# Side-chain edits to a minibinder against a flavodoxin-like domain

This site poses a mixed chemical problem: a binder must cover exposed methionines and aromatic rings while also meeting charged groups and polar loop backbone. The target is a flavodoxin-like domain-containing protein from Eubacteriales, and the binder is a 64-residue minibinder with three helices.

Target sequence: MRVLIAYASKTGNTEECANKIKGFMKTETVDLINLKKQSRVDLNQYDKVVIGTPLYMGQPARQFKSFLDKNASELMSKEMYLYVCGLARGQEGIDLLQKQVSPKLFDHASFVGQLGGDVHLQKLNPIYKWMMKKILAESKPNLGLMLEEIEKFASEIES

Starting binder: MTPDEAFLEALLQFVKDAYAGDEEYGGFPDELEDLIDAYKESGDPDDYLAVLRAALEIVAALDD

This is the structural model for those sequences.
């Protein structure tokens, strides 16, 4: 079977997740497409479609929403999977994503996963970097991709 | 104004400057301000943590 992983990311966790999902997949041909670089996709050649987005303040990437809107009818005829990256862990991130996807498409998804996330503070000037370091020290967030959840997500696609 | 509130006001100004005119996430400064105002009213440590968590997400969006 042929699988598309379409993700909206320029440098971040969502792209890394796409690569790791593909790396855990053993039996299926997997193509990756970055929706920030390529908005037009021919879905006819794929049996399964995975769509991934970052989530910031409950907001998915614009290209994620546009892809779902433009392809809604065709996605209903495919096995569809959703993942989200960000600091809202587990079901919290999934619930926030659900508010941003039509109920019909969300309920159609065979599996929805929250795969973790990280924060990168490079390129901030020293004052803002100090502020962010203070925030990290005081909030002590759980950071990093959740490899066990990523492996589970890949197994759900191949199940 | 407490030291925490002064810090949060400086943070809010940074976010306002960073997102000025942003078409995708231009609402983030207002959302952060609402959370800061809630903390100022309650004094609740959980509201303070909510502000800090929101700030991390807002800054992460600049990098991604």
């Amino acid at each position: 079977m042929r699988v598309l992983i379409a993700y909206a990311s320029k440098t971040g966790n969502t792209e890394e997740c796409a690569n790791k999902i593909k790396g855990f997949m053993k039996t299926e041909t997997v193509d990756l497409i970055n929706l920030k670089k390529q908005s037009r996709v021919d879905l006819n050649q794929y049996d399964k479609v995975v769509i991934g987005t970052p989530l910031y303040m409950g907001q998915p990437a614009r290209q994620f929403k546009s892809f779902l809107d433009k392809n809604a009818s065709e996605l209903m005829s495919k096995e569809m999977y959703l993942y989200v990256c960000g600091l809202a862990r587990g079901q919290e991130g999934i619930d926030l994503l659900q508010k941003q996807v039509s109920p019909k498409l969300f309920d159609h998804a065979s599996f929805v996963g929250q795969l973790g996330g990280d924060v990168h503070l490079q390129k901030l000037n020293p004052i803002y970097k100090w502020m962010m370091k203070k925030i990290l020290a005081e909030s002590k967030p759980n950071l990093g991709l959740m490899l066990e959840e990523i492996e589970k997500f890949a197994s759900e696609i191949e199940s | 104004m407490t030291p925490d509130e002064a810090f949060l006001e400086a943070l809010l100004q940074f976010v306002k400057d960073a997102y000025a005119g942003d078409e995708e996430y231009g609402g983030f400064p207002d959302e952060l301000e609402d959370l800061i105002d809630a903390y100022k009213e309650s004094g609740d440590p959980d509201d303070y943590l909510a502000v800090l968590r929101a700030a991390l997400e807002i800054v992460a969006a600049l990098d991604d």

All structures and outcomes here come from prediction, not laboratory measurement. Each candidate is made from, and compared with, the baseline, meaning the best design so far. Edited residues are always the binder's, and the residues they touch are the target's.

## Contacts with the target's methionine-rich helix

The first candidate combines Phe14→Gly, Val59→Asp and Asp64→Gln. Phe14 rests on target Tyr128, Val59 on Met132, and Asp64 hydrogen-bonds to Ser9, Tyr56 and the Gly12 backbone. Predicted recognition of the target is far poorer. No reliable placement emerges, plausibly because nonpolar and polar contacts are disturbed together.

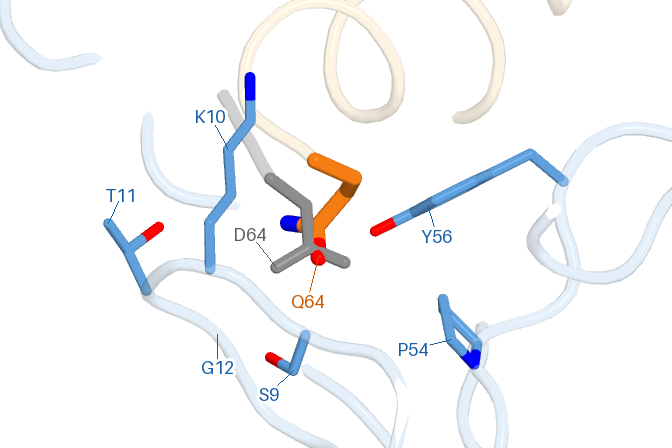
Asp64→Gln, laid onto the earlier pose near target Ser9, Gly12 and Tyr56, with the old side chain gray, the new one orange and target residues blue. Each close-up shows one of several predicted models, with close polar atoms joined by dashes; the discussion ignores those that don't recur across predictions.

Leu52→Lys replaces a side chain lying against target Ile135, Glu138 and Ser139. The edit boosts predicted affinity and enters the baseline. Lysine keeps contact with Ile135 and forms a salt bridge with Glu138, while binder Tyr48 loses its hydrogen bond to that glutamate. A hydrocarbon stem with a positive tip probably suits this boundary between nonpolar and acidic surface.

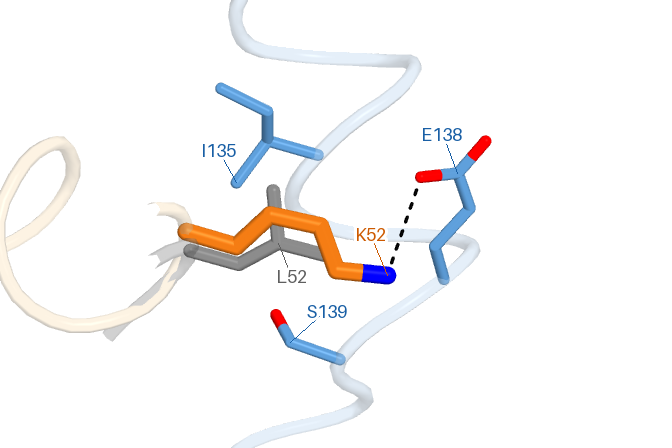
Leu52→Lys beside target Ile135, Glu138 and Ser139.

Phe14→Met and Tyr25→Lys remove rings that touch target Leu124 and Tyr128, and Gln59, respectively. The modelled grip is about as tight as before, so the baseline stays. Met14 meets Tyr128 and Met132, while Lys25 finds no lasting partner. Neither ring appears essential, although opposing effects could cancel.

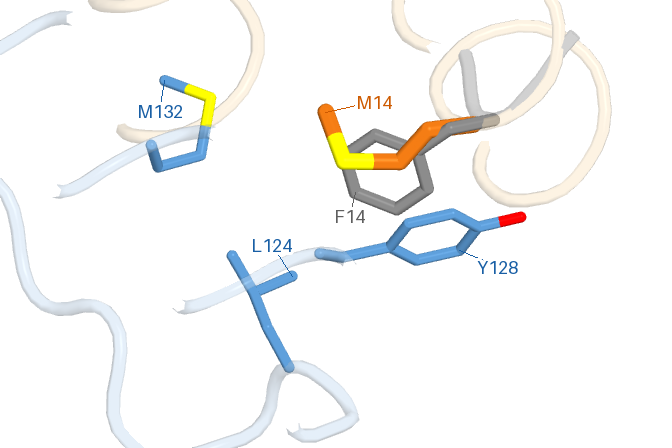
Phe14→Met near target Leu124, Tyr128 and Met132.

## Around target Tyr56 and Met57

Ala60→Phe enlarges a residue that touches target Tyr56 and Val119. The prediction is sharply reduced binding. The ring reaches Leu87 and Asp118 as well, but binder Val59 leaves target Val119. A broad, rigid ring may fit this space only by displacing its neighbors.

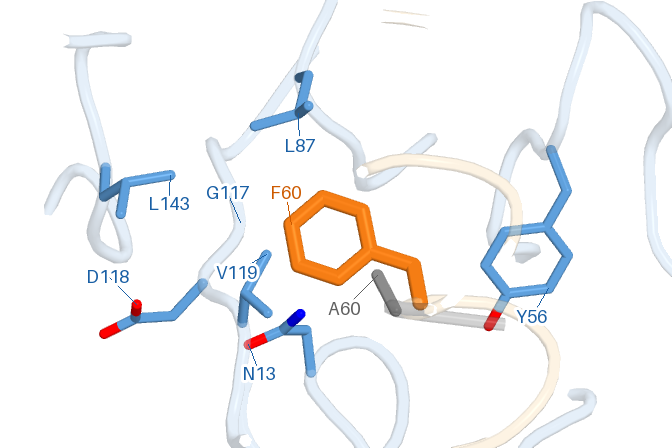
Ala60→Phe among target Tyr56, Leu87, Asp118 and Val119.

The next candidate pairs Tyr25→Leu with Glu57→Met. Tyr25 touches target Gln59, while Glu57 lies on Leu87 and hydrogen-bonds to the backbone of target Met57. This design likely ranks far below the baseline as a binder. Leu25 meets Tyr56, and the new methionine retains Leu87 but lacks the hydrogen bond, which may explain part of the loss.

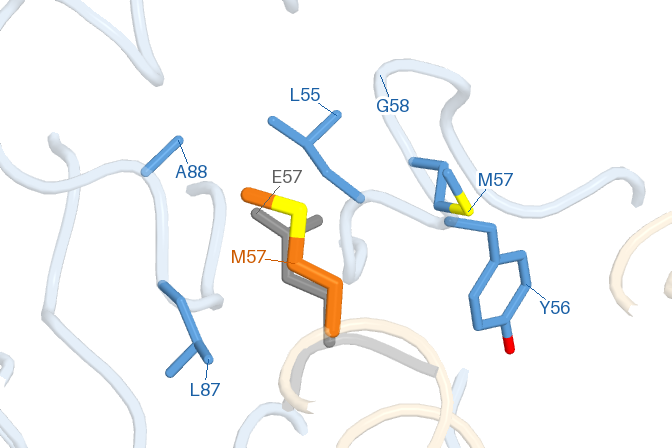
Glu57→Met near target Tyr56, Met57 and Leu87.

Ile58→Trp and Ala60→Val alter contacts with target Met57 and with Tyr56 and Val119, respectively. Computed recognition is much poorer. Trp58 makes no persistent target contact, and Val60 reaches nothing new. Lost packing on Met57 could be responsible, as could valine's branching, which is unfavorable in a helix.

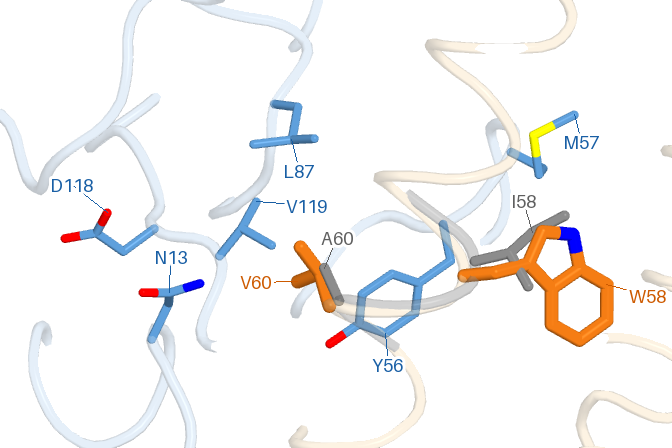
Ala60→Val and Ile58→Trp near target Tyr56, Met57 and Val119.

Ala61→Phe changes another small residue on target Tyr56. The edit severely compromises predicted affinity. Phe61 still touches only Tyr56, while binder Phe28 loses that partner and binder Glu24 loses its bonds to target Lys36 and Arg62. The ring probably crowds the neighboring part of the binder out of position.

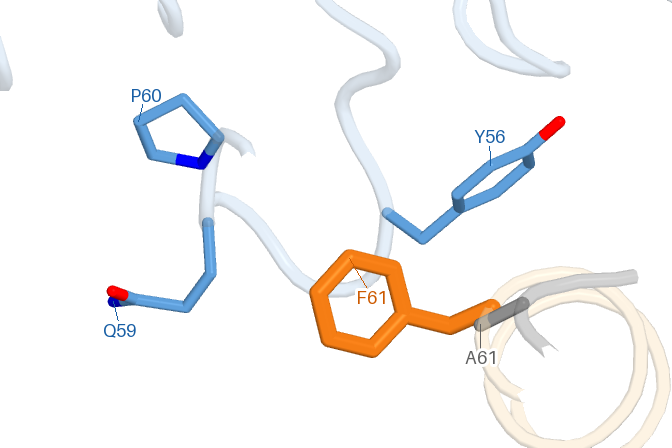
Ala61→Phe beside target Tyr56, Gln59 and Pro60.

Glu57→Ile and Ala60→Trp replace the hydrogen-bond partner of target Met57 and the alanine on Tyr56 and Val119. The expected grip is far looser. Ile57 touches Tyr56, Met57 and Leu87 without the hydrogen bond, and Trp60 spreads to Asn13, Gly86 and Asp118. Binder Val59 again leaves Val119, suggesting crowding like that with Phe60, though either edit could be at fault.

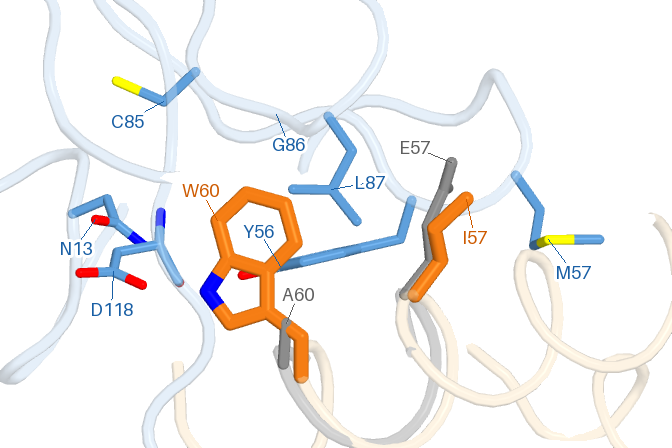
Ala60→Trp and Glu57→Ile near target Asn13, Tyr56, Met57 and Leu87.

## Charged contacts and the binder's C-terminus

Glu23→Tyr changes a residue that grazes target Arg62, and Lys52→Tyr changes the partner of Ile135 and Glu138. Binding is predicted to fall steeply. Tyr23 settles on Arg62, and Tyr52 covers Ile135, Glu138 and Ser139 without a salt bridge. Binder Asp64 also loses target Tyr56. The missing charge pair may contribute, but it is not tested alone.

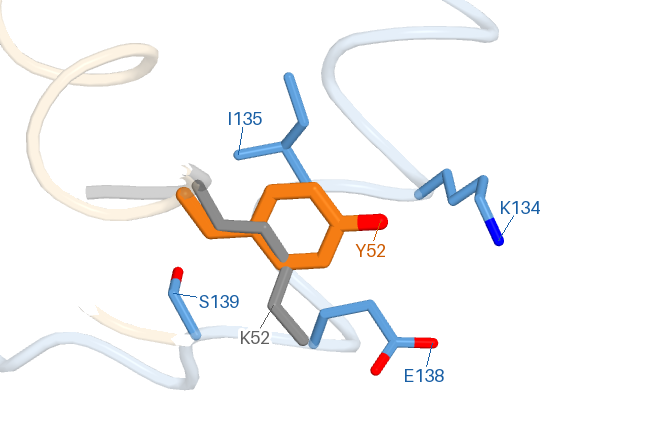
Lys52→Tyr beside target Ile135, Glu138 and Ser139.

Glu23→Tyr returns with Val59→Ile and Asp63→Glu. Glu23 skims target Arg62, Val59 touches Val119 and Met132, and Asp63 forms a salt bridge with Lys123. The candidate likely binds much less well than the baseline. Tyr23 only brushes Arg62, Ile59 trades Val119 for Leu124, and Glu63 meets His120, Leu121 and Lys123, with hydrogen bonds replacing the salt bridge. The longer side chains may shift the end of helix 3.

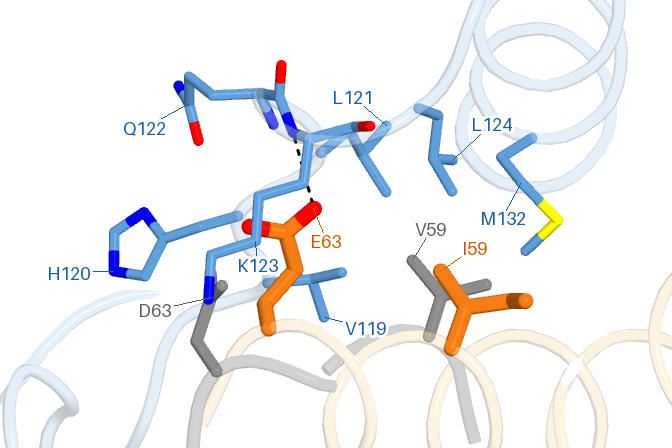
Asp63→Glu and Val59→Ile near target His120, Lys123, Leu124 and Met132.

Glu24→Lys, Lys52→Glu and Asp64→Phe change residues that bond to target Lys36, Glu138 and the Ser9 loop, respectively. Predicted recognition is far weaker. The binder shifts, Lys24 and Glu52 hold no stable contacts, and Phe64 moves to Val119 and Met132. Both reversed charges would repel their former partners, and phenylalanine cannot replace aspartate's hydrogen bonds.

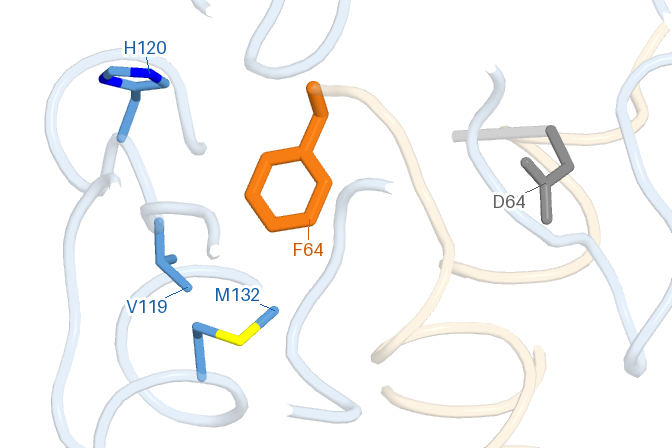
Asp64→Phe near target Val119, His120 and Met132, with the old binder laid onto the new pose.

Ala10→Leu and Ala61→Asp replace alanines at the fringe of target Met131 and against Tyr56, respectively. The pair strongly compromises modelled affinity. Leu10 rests on Met131, and Asp61 touches target Lys10 and Tyr56, while binder Ala60 loses Tyr56. As with Phe61, a larger group may disturb packing around this tyrosine, though Leu10 could share the blame.

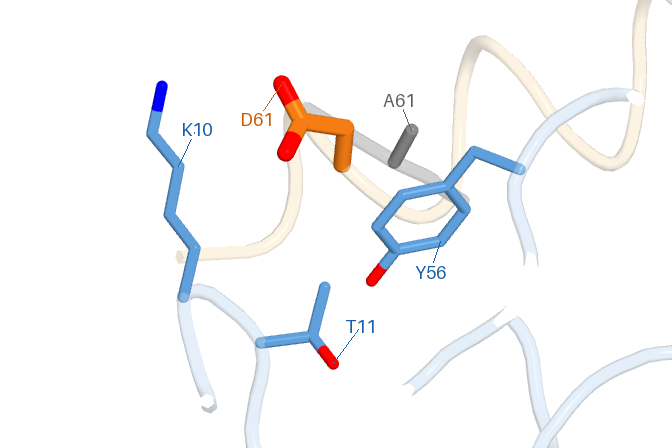
Ala61→Asp near target Lys10, Thr11 and Tyr56.

Leu35→His, Glu57→Lys and Asp64→Gln alter a marginal contact with target Met57, the hydrogen bond to its backbone, and the bonds to Ser9, Gly12 and Tyr56. The predicted grip is much looser. The binder has no dependable pose, possibly because two acidic hydrogen-bond acceptors disappear at once.

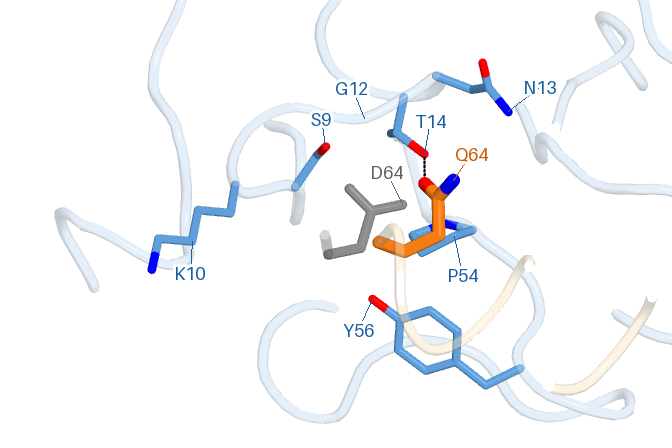
Asp64→Gln near target Ser9, Gly12 and Tyr56.

## The target-facing side of helix 3

Ala55→Ile enlarges a residue only just in reach of target Met132 and Ile135. Predicted binding is essentially unchanged, and the edit is not kept. Ile55 sits on Met132, but small losses elsewhere, including binder Leu49 on target Ser139, may offset this gain.

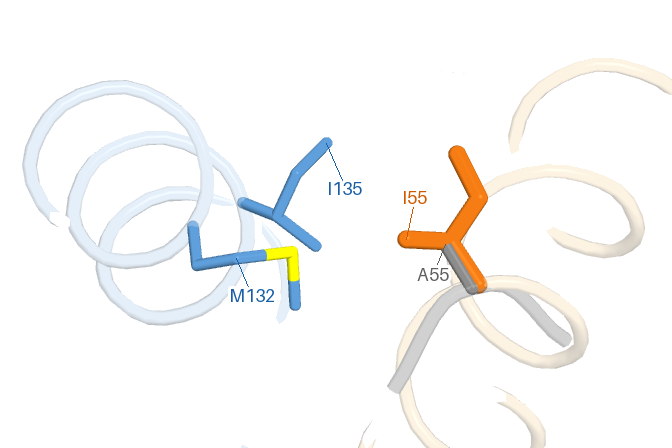
Ala55→Ile beside target Met132 and Ile135.

Ala10→Val and Glu57→Trp replace the alanine near target Met131 and the glutamate on target Met57 and Leu87. The candidate likely ranks far below the baseline. Val10 meets Met131, and Trp57 spreads across Leu55 to Met57 and Gly86 to Ala88. The backbone hydrogen bond is again absent, and broader contact apparently fails to compensate.

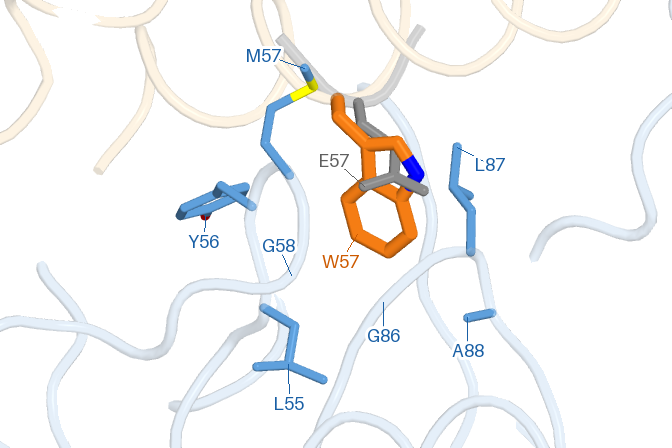
Glu57→Trp among target Leu55, Tyr56, Met57 and Leu87.

Glu9→Asp changes a residue with no regular target partner, and Ala60→Met changes the contact with Tyr56 and Val119. Predicted recognition is better, and both edits join Lys52 in the baseline. Asp9 remains unengaged, whereas Met60 additionally reaches Gly86, Leu87 and Gly117. Its flexible, unbranched chain may fill space that rings and valine fit poorly, although the edit is not isolated.

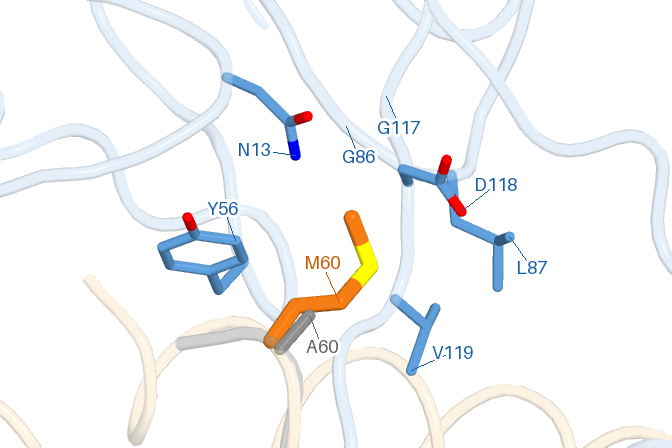
Ala60→Met among target Tyr56, Gly86, Leu87, Gly117 and Val119.

Phe14→Met is next paired with the reversal Met60→Ala. Phe14 now touches target Asn125, Ile127, Tyr128 and Met131, and Met60 occupies the space just described. The pair compromises predicted affinity. Met14 touches Tyr128 and Met132, and Ala60 loses Gly86 and Gly117. Met14 was tolerated earlier, which points toward the loss of Met60, but Phe14 now has different contacts to give up.

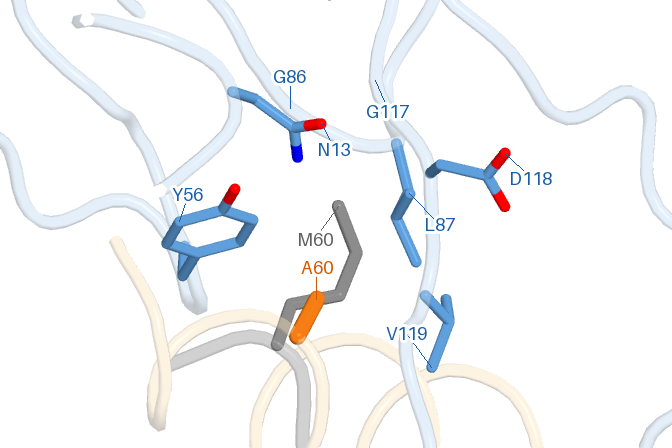
Met60→Ala near target Tyr56, Gly86, Leu87 and Gly117.

## Helix 1 near target Tyr128 and Met131

Leu11→Tyr replaces a side chain resting on target Tyr128. The computed grip is far looser. Tyr11 lies on Met131 and Met132, while binder Phe14 loses target Ile127 and Met131. The larger ring probably displaces its neighbor along the helix.

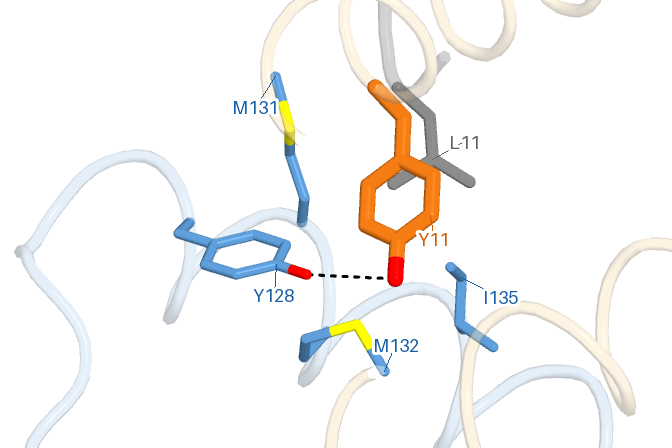
Leu11→Tyr near target Tyr128, Met131 and Met132.

Leu11→Asn, Glu31→Met and Arg53→Met come together. Leu11 touches target Tyr128, Glu31 touches Met57, and Arg53 lies on Leu87 while forming a salt bridge with Glu92. The prediction is enhanced binding, and all three edits are kept. Asn11 meets Met131, Met31 stays on Met57, and Met53 moves to Pro141. A compact residue at 11 and nonpolar partners for Met57 and Pro141 may outweigh the lost salt bridge, but no single edit can be credited.

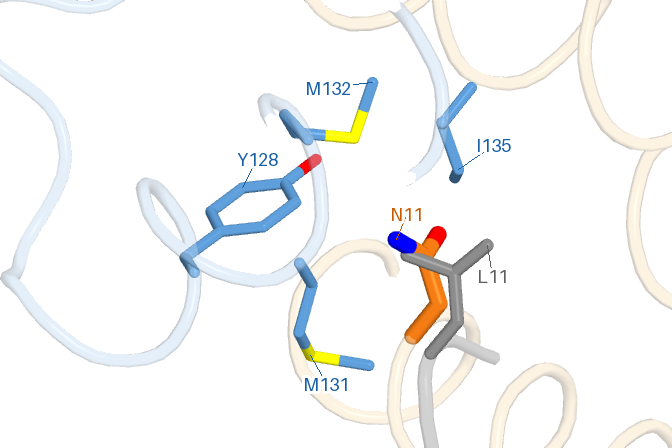
Leu11→Asn near target Tyr128, Met131 and Met132.

## What the target wants from a binder

This last candidate is the best overall. It carries Glu9→Asp, Leu11→Asn, Glu31→Met, Leu52→Lys, Arg53→Met and Ala60→Met, has a confidently modelled interface, and is predicted to bind far better than the starting design.

Final binder: MTPDEAFLDANLQFVKDAYAGDEEYGGFPDMLEDLIDAYKESGDPDDYLAVKMAALEIVMALDD

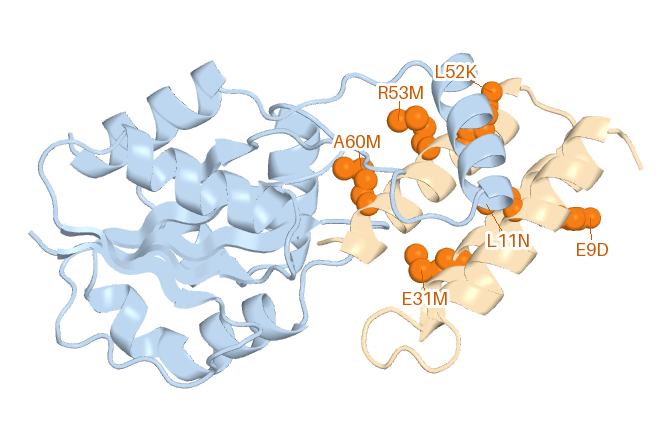
The final complex, with the target pale blue, the binder pale orange and side chains that differ from the start as orange spheres.

The predictions favor nonpolar cover for the target's helix from Ile127 to Leu136, supplied by binder Phe7, Phe14, Leu56 and Val59. Binder Phe28, Met31 and Ile58 do the same for target Met57. Position 52 is best served by a positive side chain reaching Glu138, and position 60 apparently by a flexible methionine between target Tyr56, Leu87 and Val119.

They also favor keeping the binder's acidic anchors: Glu24 at target Lys36 and Arg62, Glu57 at the Met57 backbone, and Asp64 in the loop from Ser9 to Thr14. Every candidate that replaces one is predicted to bind far worse, although each also carries other edits.

The clearest things to avoid are aromatic rings at binder positions 11, 60 and 61, each disfavored as a single edit, with alanine preferred at 61. In these models, a side chain that touches more of the target is no gain if it unseats the contacts around it.